Client: How does a nanobody grip a surface made largely of aromatic rings and prolines, with a few charged and polar groups among them? That is the problem at this site on a cyclophilin TM1367-like domain-containing protein from Candidatus Verstraetearchaeota.

The target sequence is: MPSSKESEIPILIEFESAKAEGVLSRILSPRTVESIVGALPFTSRTFLWKEEIYFETPVSAGPEKPRSTVTPGTLAYWPPSRAFCVFFGDSQPYSPVNVVGKLVSPLEAVRRVKRGEWVTVRMKC

The starting nanobody is: QLQLVESGGGLVQAGGSMRLSCAASRNINNYIMGWHRQAPGKQRELVAKIGGGFIIYADSVKGRFTISRDNTKNTVYLQMNSLKVEDTAVYYCAALSILERQEYWGQGTQVTVSS

Predicted structure:
């Protein structure tokens, strides 16, 4: 049986204009992270809002240890639009998010990302 | 495109209650609706939000204010109890579309709490 017991799961976030590495952490939001891992790989289209890249996922999850404050480099899930969120500056979520991980790549790696790019999230093998 | 019209403001004595209404020009199911307020010379601050499966209150109003919505009437309410002088402000209805995160604002209604 494949096990998803690893507490940290390396991922790639591949935009048209940039590639970034991140880590999902089950300790942060176990149910949400499990759902995301089970849906990898997935492809979506980017939106931008302030210093946040977000894109819809095939994951349906409710609030889990929701946080209203995040730090630059936070990876999160936003339940209202089922979105994967990449925070790359000082912007805060519009409403509470389930924090799921952190970027490993420098924040500058994602600053060039535009609205409407294709993005793929996958496990880093 | 979304229009928001606040009503229900006015003058009230400290300790009193007041209910604000916000009528939306279209269906509000896919919006996060909220109330913000701005006292003279101060920055606009969040009071409460509702939608997308959550309700949020600013710490200063928890236990005294209740936000609610009636989707059949496209209306959001703010019930304000145990009002304090520091609650005096212009109260704005706000909306954020969930998918594209477009913001919309009403013109505001004055609430004045006298001691």
């Amino acid at each position: 049986m494949p096990s998803s017991k690893e507490s940290e799961i390396p991922i790639l976030i591949e935009f048209e204009s940039a590639k970034a590495e991140g880590v999902l952490s089950r300790i942060l939001s176990p149910r949400t992270v499990e759902s995301i891992v089970g849906a990898l790989p997935f492809t979506s289209r980017t939106f931008l809002w302030k210093e946040e890249i977000y894109f819809e996922t095939p994951v349906s999850a409710g609030p889990e240890k929701p946080r209203s404050t995040v730090t630059p480099g936070t990876l999160a899930y936003w339940p209202p639009s089922r979105a994967f969120c990449v925070f790359f500056g000082d912007s805060q979520p519009y409403s509470p998010v389930n924090v799921v991980g952190k970027l490993v790549s420098p924040l500058e790696a994602v600053r060039r990302v535009k609205r409407g790019e294709w993005v793929t999230v996958r496990m880093k093998c | 495109q979304l229009q928001l019209v606040e009503s229900g403001g006015g003058l009230v004595q400290a300790g009193g209650s007041m209910r604000l209404s916000c009528a939306a020009s279209r269906n509000i199911n896919n919006y996060i609706m909220g109330w913000h307020r701005q006292a003279p010379g101060k920055q606009r601050e969040l009071v409460a939000k509702i939608g997308g499966g959550f309700i949020i209150y600013a710490d200063s109003v928890k236990g005294r204010f209740t936000i609610s919505r009636d989707n059949t009437k496209n209306t959001v309410y703010l019930q304000m109890n145990s009002l304090k002088v520091e609650d005096t402000a212009v109260y704005y209805c706000a909306a954020l579309s969930i998918l594209e995160r477009q913001e919309y604002w009403g013109q505001g209604t004055q609430v004045t709490v006298s001691s």

Consultant: Such a surface offers nonpolar area to bury, but polar groups that lose their water generally need new partners. Every structure and binding outcome here is a computer prediction, not a measurement. Each variant is compared with the incumbent, the best design so far. Substitutions are always in the binder, and numbering runs sequentially along each chain, without an antibody scheme.

Client: What about K49W, F54L and I98W together? In CDR2, K49 lies against target Y94 and hydrogen-bonds to its backbone, while F54 touches target S95. In CDR3, I98 meets target W78, P80 and S81.

Consultant: Predicted affinity is much lower, and no reliable bound arrangement emerges. Two new tryptophans may crowd the interface, but no single substitution can be blamed.

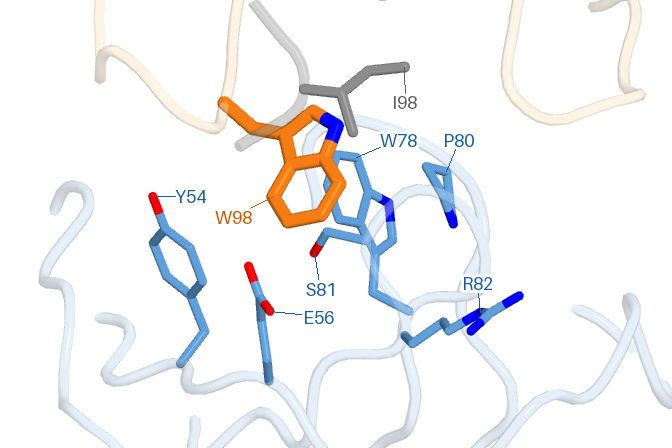
I98W overlaid on the earlier pose near target W78, P80 and S81, with the old side chain gray, the new one orange and target residues blue. These views use one predicted model apiece and draw its polar contacts as dashes; the description keeps to bonds found in a majority of the models.

Client: And R101F? This CDR3 arginine rests against target W49, Y54 and W78 and forms a salt bridge with target E52.

Consultant: That gives far lower predicted affinity, with the binder's placement uncertain. Arginine's flat, charged guanidinium group probably suits both the rings and the carboxylate, whereas phenylalanine cannot pair with the charge.

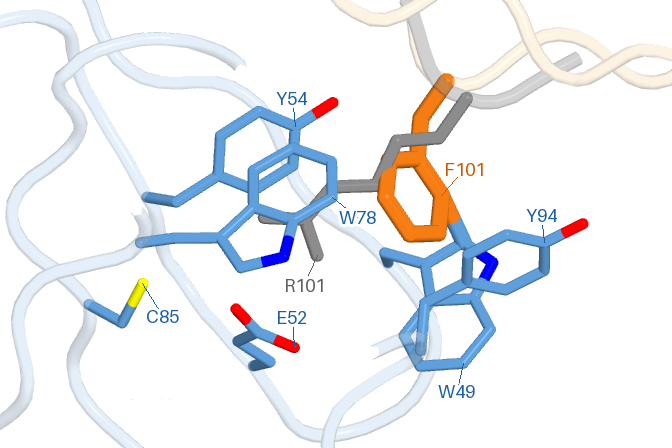
R101F among target W49, E52, Y54 and W78.

Client: What does G52W do? That CDR2 glycine only grazes target P80.

Consultant: It lowers predicted affinity sharply and leaves no trustworthy complex. There may be no room for an indole, or the loop may need glycine's backbone freedom.

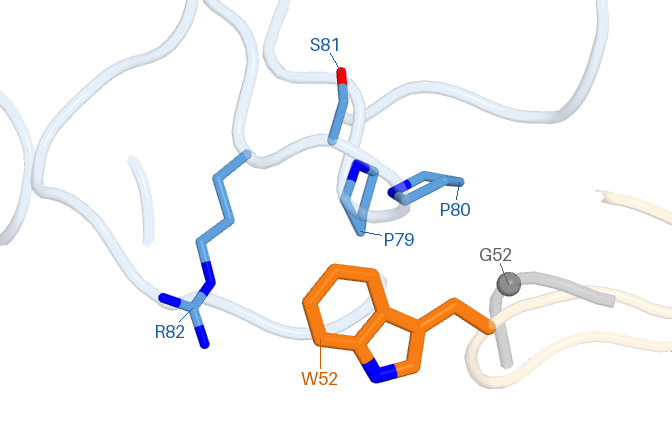
G52W beside target P79, P80 and S81.

Client: How about F54V, replacing the ring that touches target S95?

Consultant: Predicted affinity is higher, so this becomes the incumbent. V54 has no persistent target contact, while binder E100 gains a salt bridge with target R115. The smaller side chain may let the binder settle differently, though the local contacts don't explain the gain.

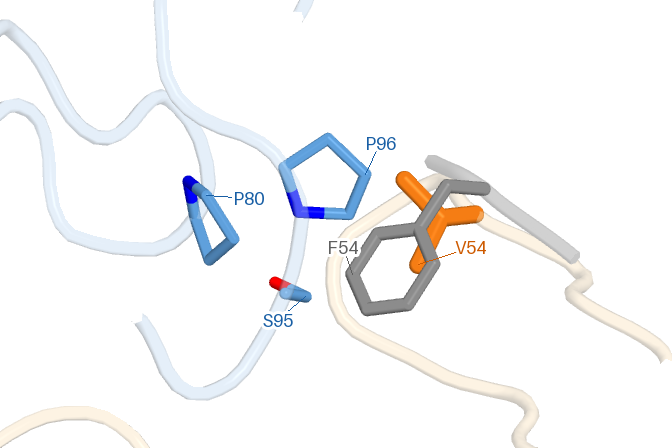
F54V near target P80, S95 and P96.

Client: Suppose I56V, I98V and L99F come together. I56 in CDR2 touches target P96, and I98 meets target W78, P80 and S81. L99 in CDR3 contacts target F47 and E56, with a backbone hydrogen bond to target Y54.

Consultant: The trio has higher predicted affinity, and all three carry forward. Both valines keep their partners, and V98 adds a backbone hydrogen bond to target S81. F99 keeps target Y54 and E56 but trades F47 for S81. Binder V54 now reaches target P63 and P96, and E100's salt bridge disappears. Closer seating may be the reason, but the credit belongs to the set.

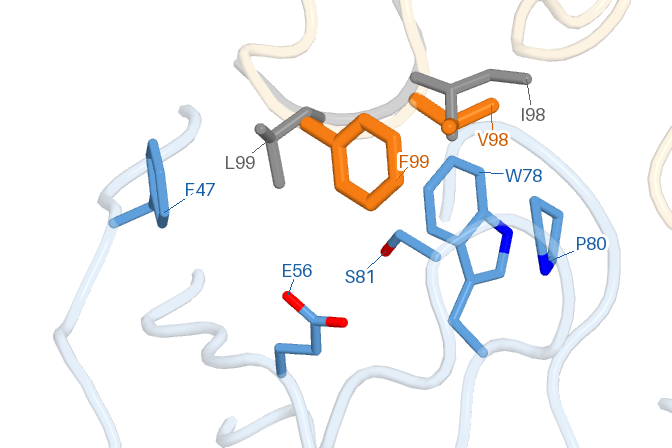
I98V and L99F with target F47, E56, W78, P80 and S81.

Client: What of G52N, L96F and R101K? G52 skims target P63, P79 and P80, L96 in CDR3 touches target W78 and Y94, and R101 has its three rings and salt bridge.

Consultant: Predicted affinity falls far below the incumbent's, with no dependable pose. Lysine keeps the charge without arginine's flat face, and the other substitutions add bulk. Any of these could matter.

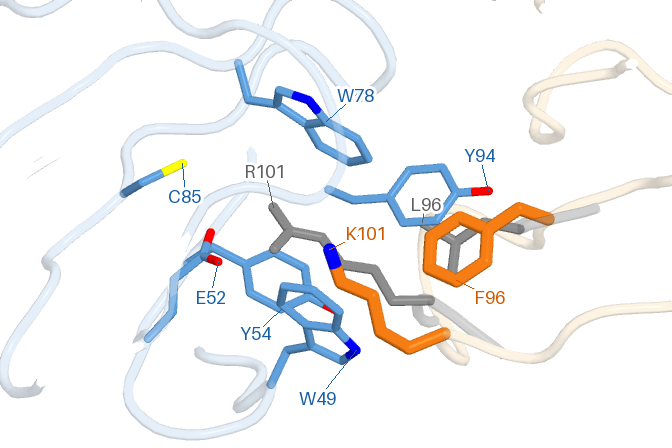
R101K and L96F near target W49, E52, W78 and Y94.

Client: And K49A, G52Y and E103D? K49 holds target Y94, G52 skims the same prolines, and E103 in CDR3 just brushes target Y94.

Consultant: This variant is much lower in predicted affinity, and its contacts are uncertain. Losing lysine's hydrogen bond and enlarging the glycine are plausible causes, though neither is isolated here.

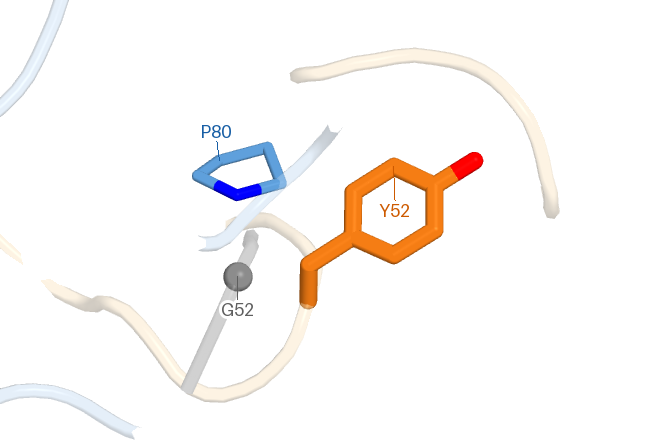
G52Y next to target P80.

Client: What happens with L96I, where leucine touches target W78 and Y94?

Consultant: Predicted affinity is lower. Isoleucine retains target Y94 but loses W78, suggesting that branching nearer the backbone makes it harder to span both rings.

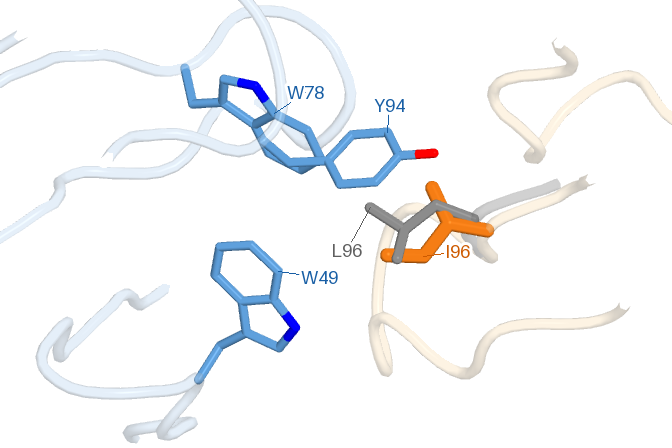
L96I with target W49, W78 and Y94.

Client: How does R101I fare, given arginine's contacts with target W49, E52, Y54 and W78?

Consultant: It comes out far lower in predicted affinity, without a convincing binding mode. Isoleucine lacks both reach and charge, so hydrophobicity alone seems insufficient here.

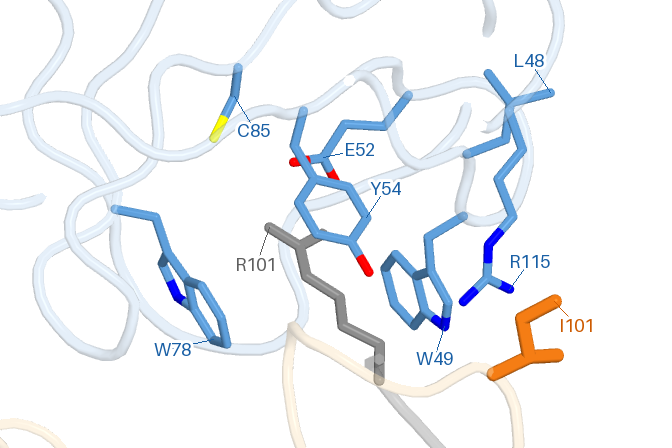
R101I overlaid on the earlier pose among target W49, E52, Y54 and W78.

Client: What about I32W, V98Y and R101W? I32 in CDR1 touches target W78, P80 and Y94. V98 meets target W78, P80 and S81, and R101 pairs with target E52 among the rings.

Consultant: Much lower predicted affinity results, and the binder cannot be placed reliably. Three large aromatics may overfill the space around target W78, and tryptophan cannot make the salt bridge. Their separate effects are unknown.

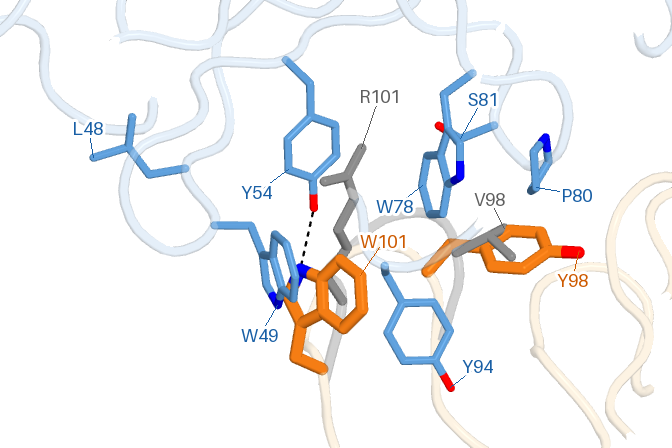
R101W and V98Y near target W49, Y54, W78 and P80.

Client: And L96T, at the leucine spanning target W78 and Y94?

Consultant: Predicted affinity is far lower. Threonine touches and hydrogen-bonds to target Y94 but misses W78, and binder K49 stops packing against that tyrosine. Binder E100 regains its salt bridge with target R115. The new polar contacts apparently don't repay the lost packing.

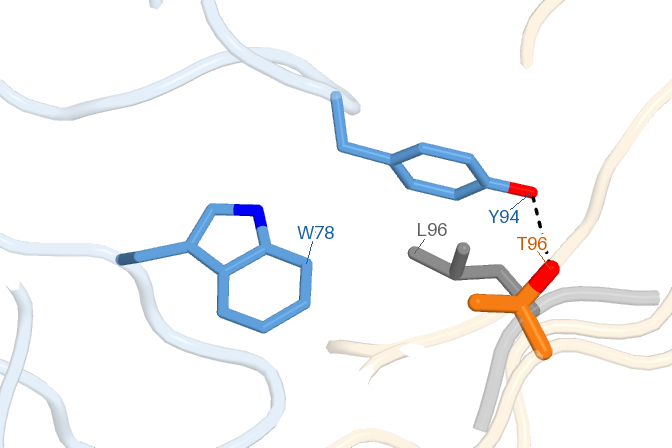
L96T beside target W78 and Y94.

Client: What does R101F do in the present incumbent, where arginine still meets target W49, E52, Y54 and W78?

Consultant: Here too, predicted affinity is much lower and the pose unresolved. An aromatic ring alone seems unable to replace arginine in either background.

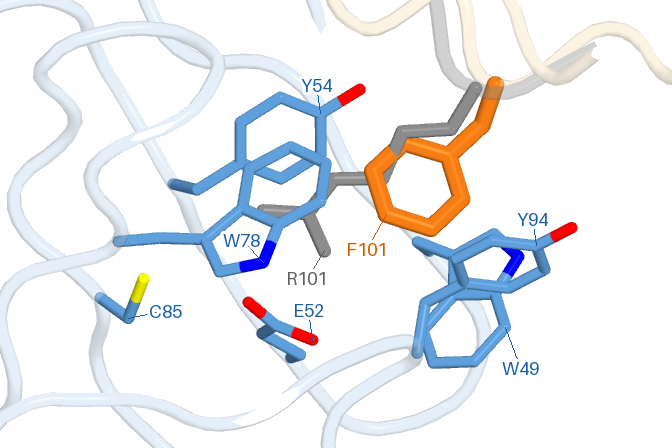
R101F with target W49, E52, Y54 and W78.

Client: How about I32V? The isoleucine lies against target W78, P80 and Y94.

Consultant: Predicted affinity moves higher, making this the incumbent. Valine keeps all three partners, so the contacts don't explain the improvement. Removing one carbon may relieve crowding.

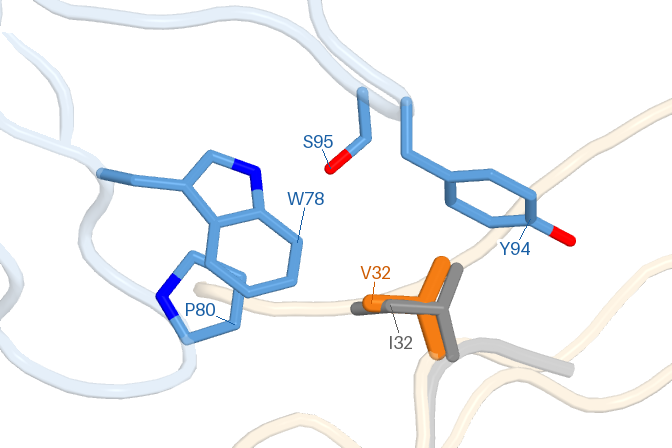
I32V against target W78, P80 and Y94.

Client: And L96H, with leucine still touching target W78 and Y94?

Consultant: The predicted affinity is far lower, with no credible pose to inspect. Histidine's polar, flat ring is probably a poor substitute for leucine's nonpolar branches.

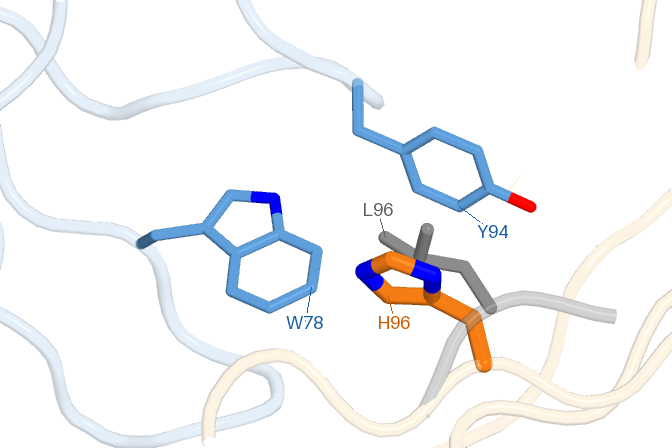
L96H near target W78 and Y94.

Client: What about L96I with V32 in place, starting from those same leucine contacts?

Consultant: Again, predicted affinity is lower. Isoleucine touches target W49 and Y94 but not W78, so the new ring contact apparently doesn't compensate for the lost one.

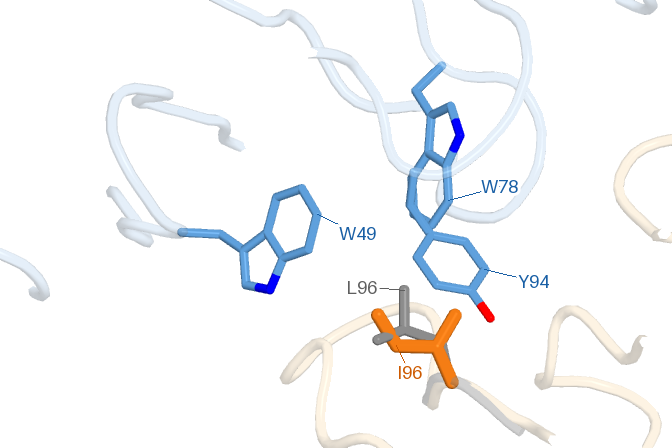
L96I among target W49, W78 and Y94.

Client: What does G51V do? This CDR2 glycine makes only glancing contact with target P80.

Consultant: It gives lower predicted affinity. Valine now rests on target P80, but binder V32 loses that proline and binder L96 loses target W78. The added bulk may displace more useful contacts.

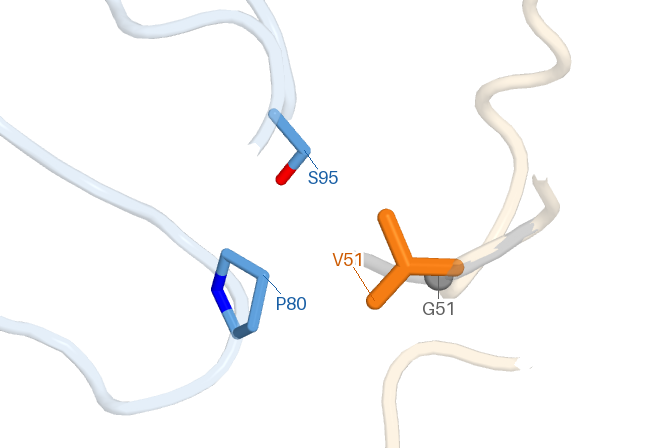
G51V beside target P80 and S95.

Client: Which design is best overall?

Consultant: The one carrying I32V, F54V, I56V, I98V and L99F. Its predicted affinity is much higher than the starting nanobody's, and its interface is modelled with confidence.

Its sequence is: QLQLVESGGGLVQAGGSMRLSCAASRNINNYVMGWHRQAPGKQRELVAKIGGGVIVYADSVKGRFTISRDNTKNTVYLQMNSLKVEDTAVYYCAALSVFERQEYWGQGTQVTVSS

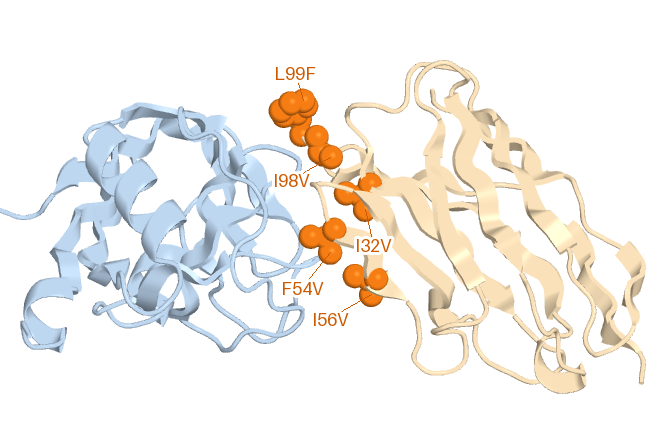
The whole final complex, with the target pale blue, the binder pale orange and side chains that differ from the start as orange spheres.

Client: So what does this target want from a binder?

Consultant: The predictions favor arginine at binder position 101, joining target W49, Y54 and W78 with a salt bridge to E52, and leucine at 96, spanning target W78 and Y94. Binder K49 supplies a hydrogen bond to target Y94's backbone, although no variant tests it alone.

Around these, they favor compact nonpolar side chains: valine at 32 against target W78, P80 and Y94, and at 54 against target P63 and P96. Binder V56, V98 and F99 are favored as a group, with V56 on target P96 and the other two making backbone hydrogen bonds to target S81 and Y54, respectively.

They argue against enlarging binder glycines 51 and 52, removing the charge at 101, changing shape or polarity at 96, or adding several large aromatics at once. An extra contact is no sure gain in predicted affinity when existing packing is lost.